Tuning a nanobody against YjbR

Target, the YjbR protein from Intrasporangiaceae: MAALDDLLPLGTGLERSYPVYVRGRLKFRVKQIVYVAFSLDEAVMGFAFPKEERTALVASEPHKFHMPSSSDLRFNWVHADLAALEPTEARELVVDAWRMVVPKKVSRAYDLAHPNGPG

Starting nanobody: QVQLQESGGGLVQPGGSLRLSCAASGSTSSINIFGWYRQAPGKQRELVAAILITGRKIYADSVKGRFTISRDNAKNTVYLQMNSLKPEDTAVYYCTATTETSRGAYWGQGTQVTVSS

The target site spans a helical stretch (D5, L8, P9, T12), strands (Y18 to V22, R29) and loops (Q32, E42). The nanobody's CDR1 and CDR2 gather around target Y21, CDR2 also reaches the helix, and CDR3 lies along the strands. Numbering is sequential along each chain rather than by an antibody scheme. All structures and binding effects here are model predictions, and experiments could show otherwise.

Edits always name nanobody residues. Each mutant is built on and compared with the reference, the best design so far, which is initially the starting nanobody.

1. Does N32R+T98S+G104L weaken the interaction? Yes, the predicted loss is large, and no reliable complex emerges. In the reference, N32 and T98 hydrogen-bond to the target backbone at Y21 and P19, while the backbone of G104 bonds to target Y18. All three contacts are edited at once, so none can be singled out.

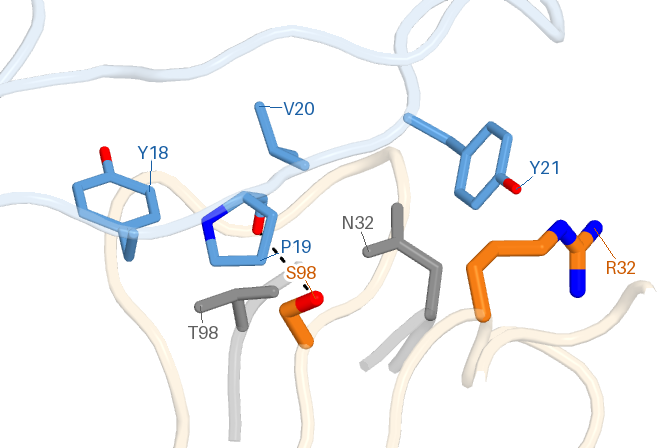
T98S and N32R beside target Y18 to Y21, with old side chains gray, new ones orange and target residues blue, as in every close-up. Throughout, dashed lines are the polar contacts of just the one model drawn; the text follows the consensus of the predictions, so the two can differ.

2. With T98M+E100W, should we expect improvement? No, expect a steep decline, with no dependable pose. Methionine lacks the hydroxyl that lets T98 bond to the backbone of target P19, and tryptophan may be too bulky where E100 rests against target V22.

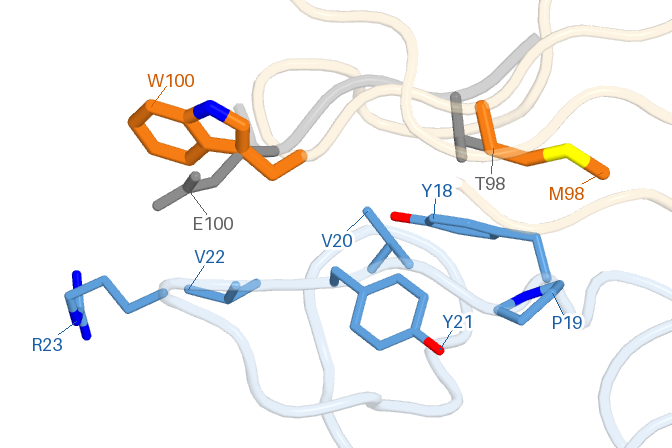
E100W and T98M with target Y18 to R23.

3. What does N32T+S102A do to the strength of the complex? Nothing notable is predicted. T32 still touches target Y21 but loses the hydrogen bond, and small neighboring contacts with target V20 and Y21 lapse. A102 keeps its backbone bond to target R29, suggesting that the serine hydroxyl is dispensable. The reference stays.

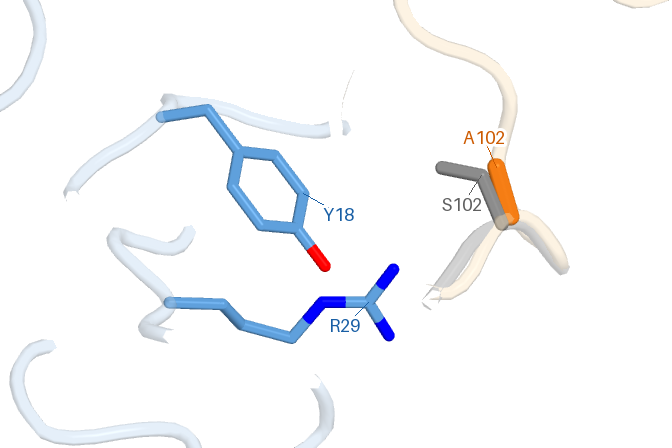
S102A with target Y18 and R29.

4. Is T54V+G104W worth synthesizing for tighter binding? No, it is predicted to bind far worse, and its placement is uncertain. Valine keeps roughly the shape of T54, which leans on target Y21. Tryptophan is the more drastic change and may crowd the backbone approach of G104 to target Y18.

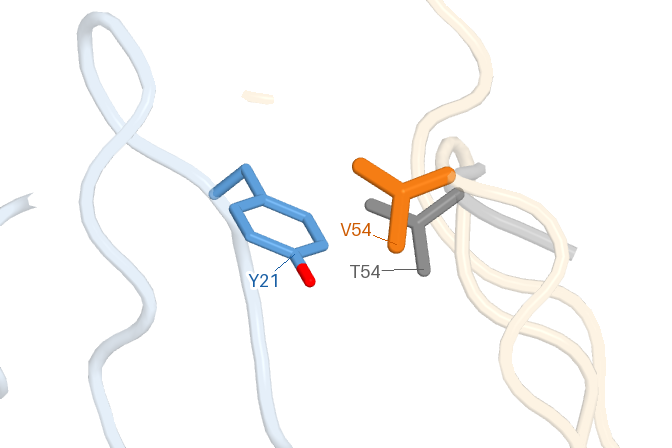
T54V beside target Y21.

5. Does I58V+T99A+E100Y outperform the reference? No, it underperforms in the prediction. V58 keeps target L8 and trades T12 for P9, while position 99 stays peripheral. Y100 gives up target V22 for a backbone bond to R29. Nanobody R103 gains target K31, but I33 loses target V20 and G104 its bond to target Y18, losses that may outweigh the gains.

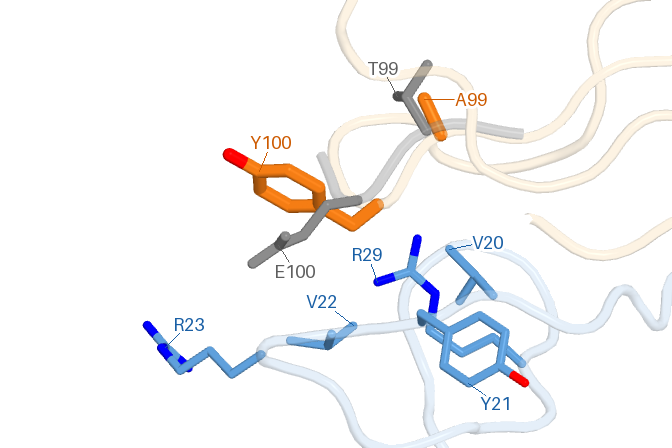
E100Y and T99A with target V20 to R23 and R29.

6. Does F34M+I58V+S102G weaken the interaction? No, the modelled interaction tightens, and this mutant becomes the reference. Position 34 in CDR1 has no lasting target contact before or after, and V58 shifts from target L8 and T12 to L8 and P9. Where S102 bonded only to target R29, the backbone of G102 reaches Y18, R29 and Q32. Nanobody T99 and E100 add backbone bonds to target R29, and T101 to target Q32. Glycine's flexibility may let CDR3 settle closer, though its effect is not isolated.

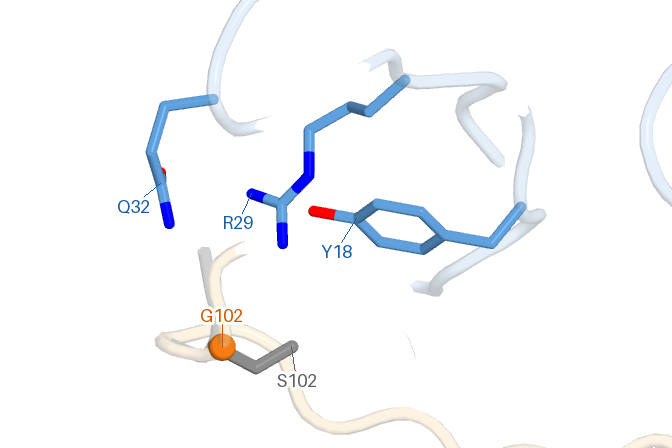
S102G with target Y18, R29 and Q32.

7. If we introduce L52K+R103N, should the binder improve? No, expect a decline. K52 keeps target Y21 but exchanges nonpolar contact with L8 for a salt bridge to D5. N103 moves from target Q32 to K31, and nanobody T101 and G104 lose their backbone bonds. The new charge pair apparently cannot cover these losses.

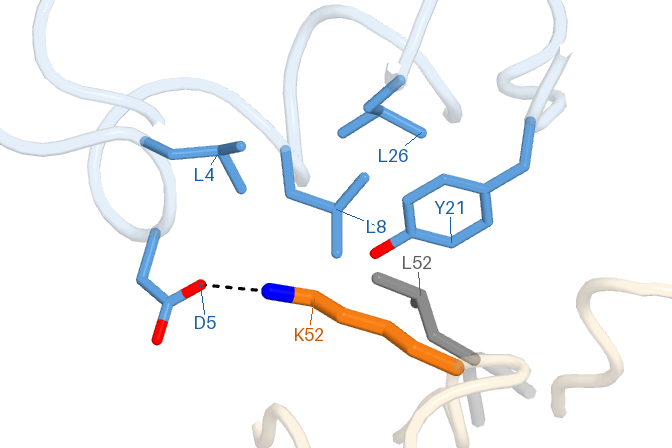
L52K with target L4, D5, L8, Y21 and L26.

8. How does I53V+G102R affect the strength of the complex? Predicted binding hardly moves, so the reference stands. V53 meets target Y21 as isoleucine did. R102 keeps backbone bonds to target Y18 and R29, although both it and T101 lose target Q32, while R103 gains target K31. Position 102 can evidently accommodate a long side chain.

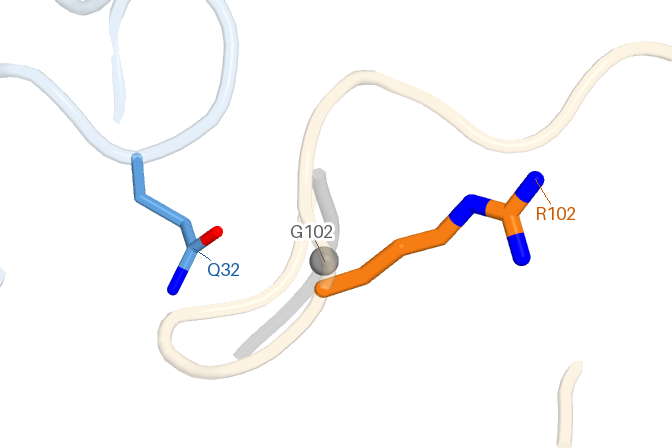
G102R beside target Q32.

9. Is T98N+E100F worth making for tighter binding? No, it is expected to bind worse. N98 stays against target Y18 but loses the bond to the P19 backbone, and F100 shifts from target V22 to V20. The other loops rearrange too: despite some new contacts, N32 loses target Y21 and L52 loses target L8. The fit along the strand seems sensitive to these CDR3 side chains.

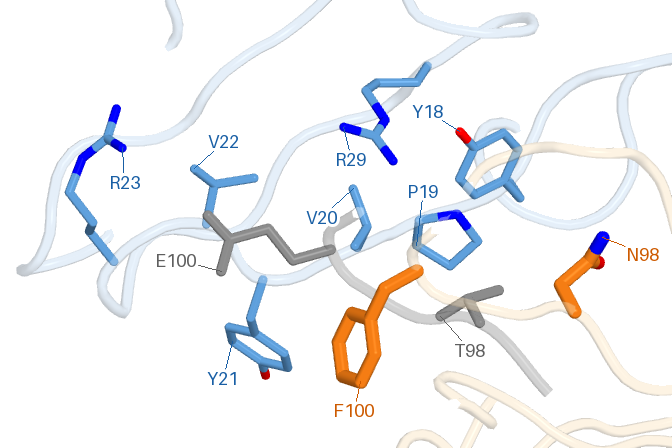
E100F and T98N with target Y18 to R23 and R29.

10. Does R56Y+E100D+A105G bind better than the reference? No, it is predicted to fall far behind, without a credible pose. Tyrosine cannot replace the salt bridges from R56 to target D5 and E42, a plausible cause. The mutant also shortens E100, beside target V22, and strips the methyl from A105, which grazes target Y18.

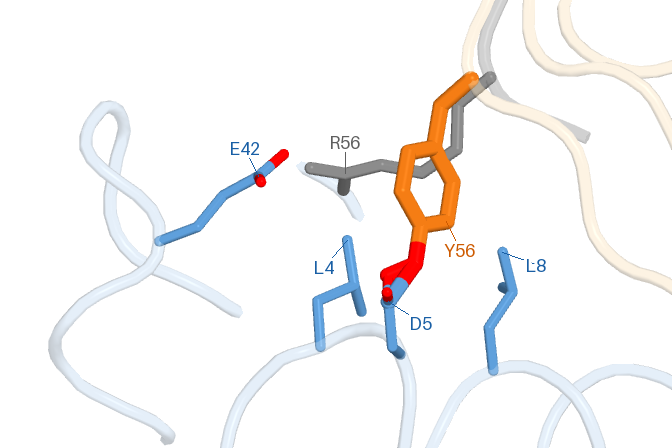
R56Y with target L4, D5, L8 and E42.

11. Does N32W+R56M weaken the interaction? Yes, sharply in the model, which cannot place the nanobody with confidence. Methionine is long and flexible like arginine but offers no charge to target D5 and E42. Tryptophan also brings considerable bulk to where N32 bonds to target Y21, so either edit could be responsible.

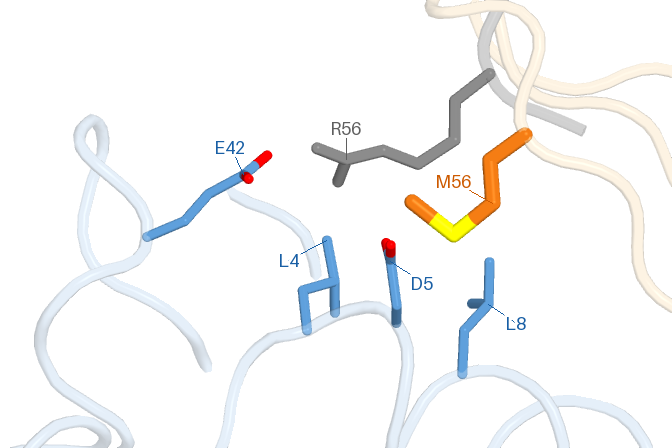
R56M with target L4, D5, L8 and E42.

12. Should we expect I53M+V58D to improve the binder? No, a decline is predicted. M53 preserves contact with target Y21. D58 keeps target L8 and gains a hydrogen bond to T12, but loses P9. Holding a carboxylate against this largely nonpolar helix face probably costs more than the bond returns.

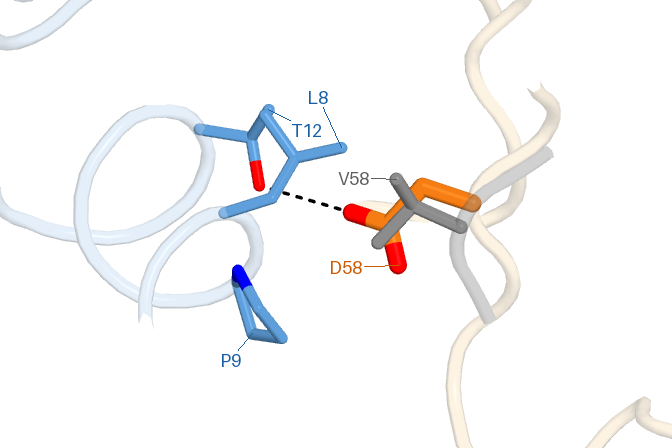
V58D with target L8, P9 and T12.

13. What does T98D+G102D+G104M do to the complex? It weakens it greatly in the prediction, leaving no trustworthy pose. The reference uses these positions to pack and bond around target Y18, P19, R29 and Q32. Adding two charges and replacing both glycines may keep CDR3 from lying close to that surface.

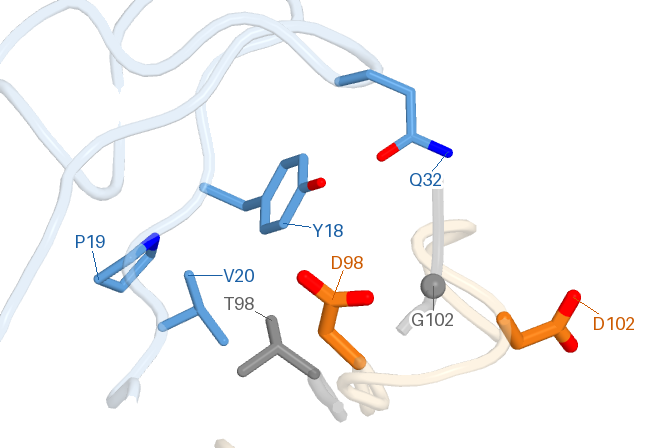
G102D and T98D with target Y18 to V20 and Q32.

14. Is L52H+R56H worth synthesizing? No, its predicted binding is far poorer and its orientation unresolved. Histidine is more polar than L52, which sits against target L8 and Y21. It is also shorter than R56 and mostly uncharged at neutral pH, making it a poor partner for target D5 and E42.

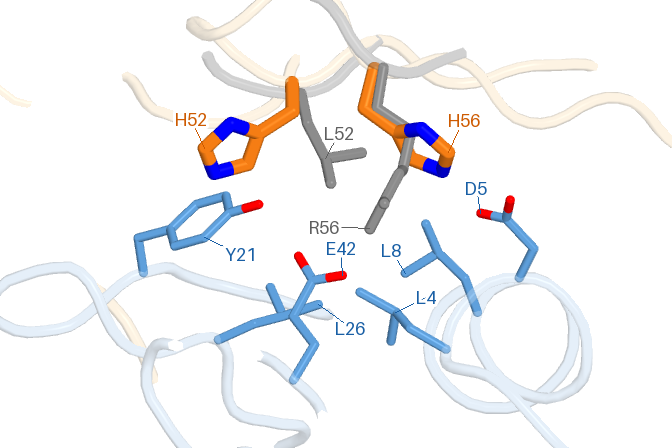
R56H and L52H, laid onto the earlier design's pose, with target L4, D5, L8, Y21, L26 and E42.

15. Does I33V+V58G+G102N outperform the reference? No, its computed binding is much worse. V33 holds target P19 but loses Y21, and G58 scarcely reaches target L8 and P9. N102 retains only target Y18 of its three partners, and nanobody T99 and G104 lose backbone bonds. The interface thins in all three loops, which probably explains the size of the drop.

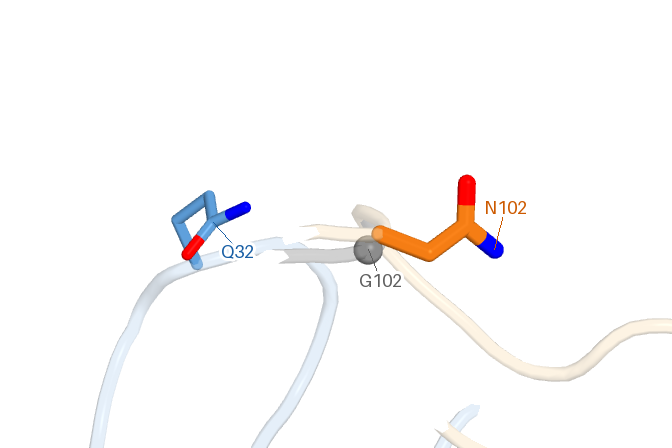
G102N beside target Q32.

16. Does V58I+G102S weaken the interaction? Yes, it is predicted to. Both restored residues keep the reference's target partners, and the only loss is the backbone bond from G104 to target Y18, so the contacts explain little. This mutant is the starting nanobody plus F34M, which shows that F34M alone falls short of the gain in mutant 6.

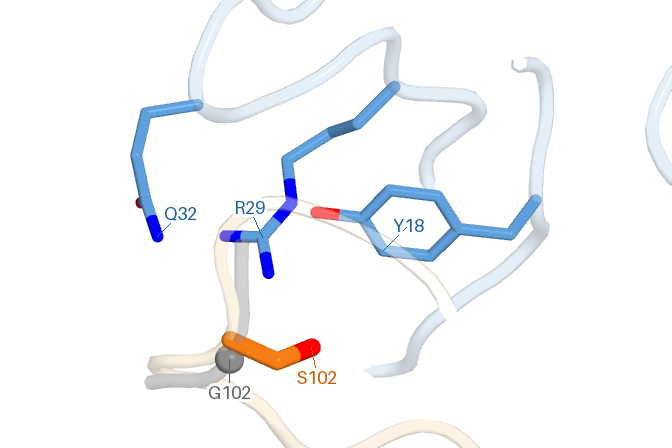
G102S with target Y18, R29 and Q32.

17. With L52N+T99V, should we expect improvement? No, expect a large decline and no well-defined complex. Polar asparagine is probably a poor substitute for leucine against target L8 and Y21. T99 bonds to target R29 through its backbone, which valine could in principle also do, though a contribution from that edit remains possible.

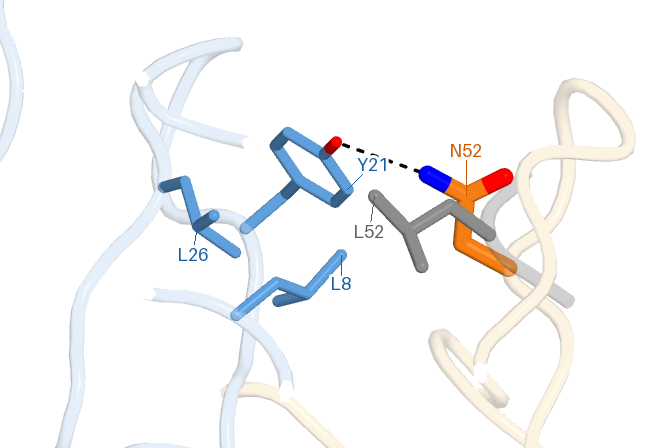
L52N with target L8, Y21 and L26.

18. What does G102Q+G104R do to the strength of the complex? It lowers the predicted strength. Q102 keeps only its bond to target R29. R104 makes just glancing contact with target Y18, whose backbone partner is now nanobody R103. Side chains in place of both glycines may push the loop out of its close fit.

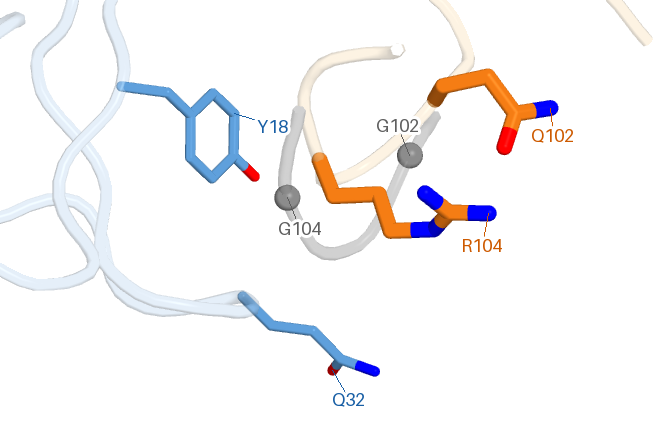
G102Q and G104R with target Y18 and Q32.

19. Is I53G+A105P worth making for tighter binding? Yes, it is predicted to bind better and becomes the reference. G53 gives up target Y21, but P105 packs against target Y18, which alanine only brushed. T98 gains target V20, and G102 forms a backbone-to-backbone bond with target Y21. Meanwhile N32 loses its bond to target Y21, T99 its bond to R29, and E100 its contact with V22. Proline may stiffen CDR3 while glycine makes room, but the two edits are not tested separately.

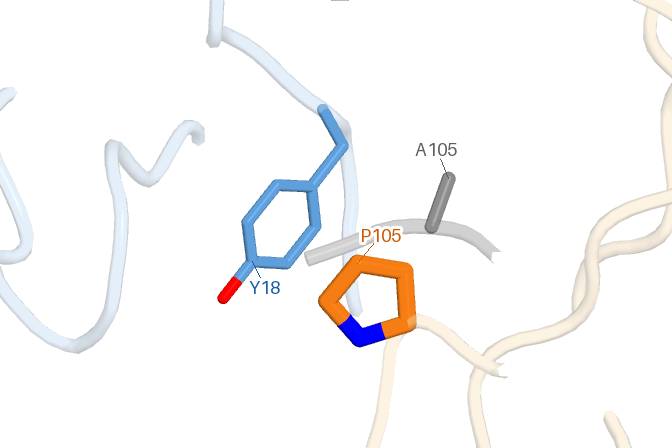
A105P beside target Y18.

The best design overall is mutant 19, carrying F34M+I53G+I58V+S102G+A105P. It has a confidently modelled interface and is predicted to bind far better than the starting nanobody.

Final nanobody: QVQLQESGGGLVQPGGSLRLSCAASGSTSSINIMGWYRQAPGKQRELVAAILGTGRKVYADSVKGRFTISRDNAKNTVYLQMNSLKPEDTAVYYCTATTETGRGPYWGQGTQVTVSS

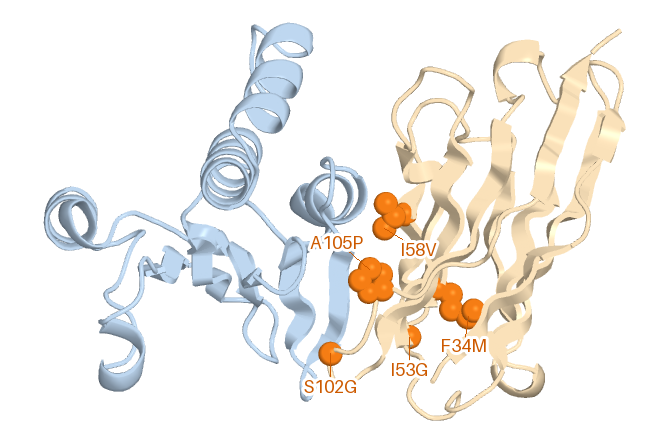
The whole final complex, with the target pale blue, the nanobody pale orange and side chains that differ from the start as orange spheres.

What does this target want from a binder? Since edits always come in groups, these preferences are inferences. At the helix, the predictions favor R56 pairing with target D5 and E42, nonpolar L52 spanning target L8 and Y21, and compact V58 against target L8 and P9. Framework Y37, Q44 and L47 add contacts around target T12 to E15, but are never varied.

Along the strands, the predictions favor I33 against target P19 to Y21, T98 combining packing with a hydrogen bond to the target backbone, and P105 against target Y18. CDR3 also binds through its own backbone, and the best design has glycine at 102 and 104, although 102 tolerates arginine. Position 53 need not touch the target.

The predictions argue against removing the charge at 56, placing polar residues at 52, using aspartate or glycine at 58, replacing T98 or E100, and adding bulk at 104. A new salt bridge or hydrogen bond is no assurance of improvement when nonpolar contact is lost with it.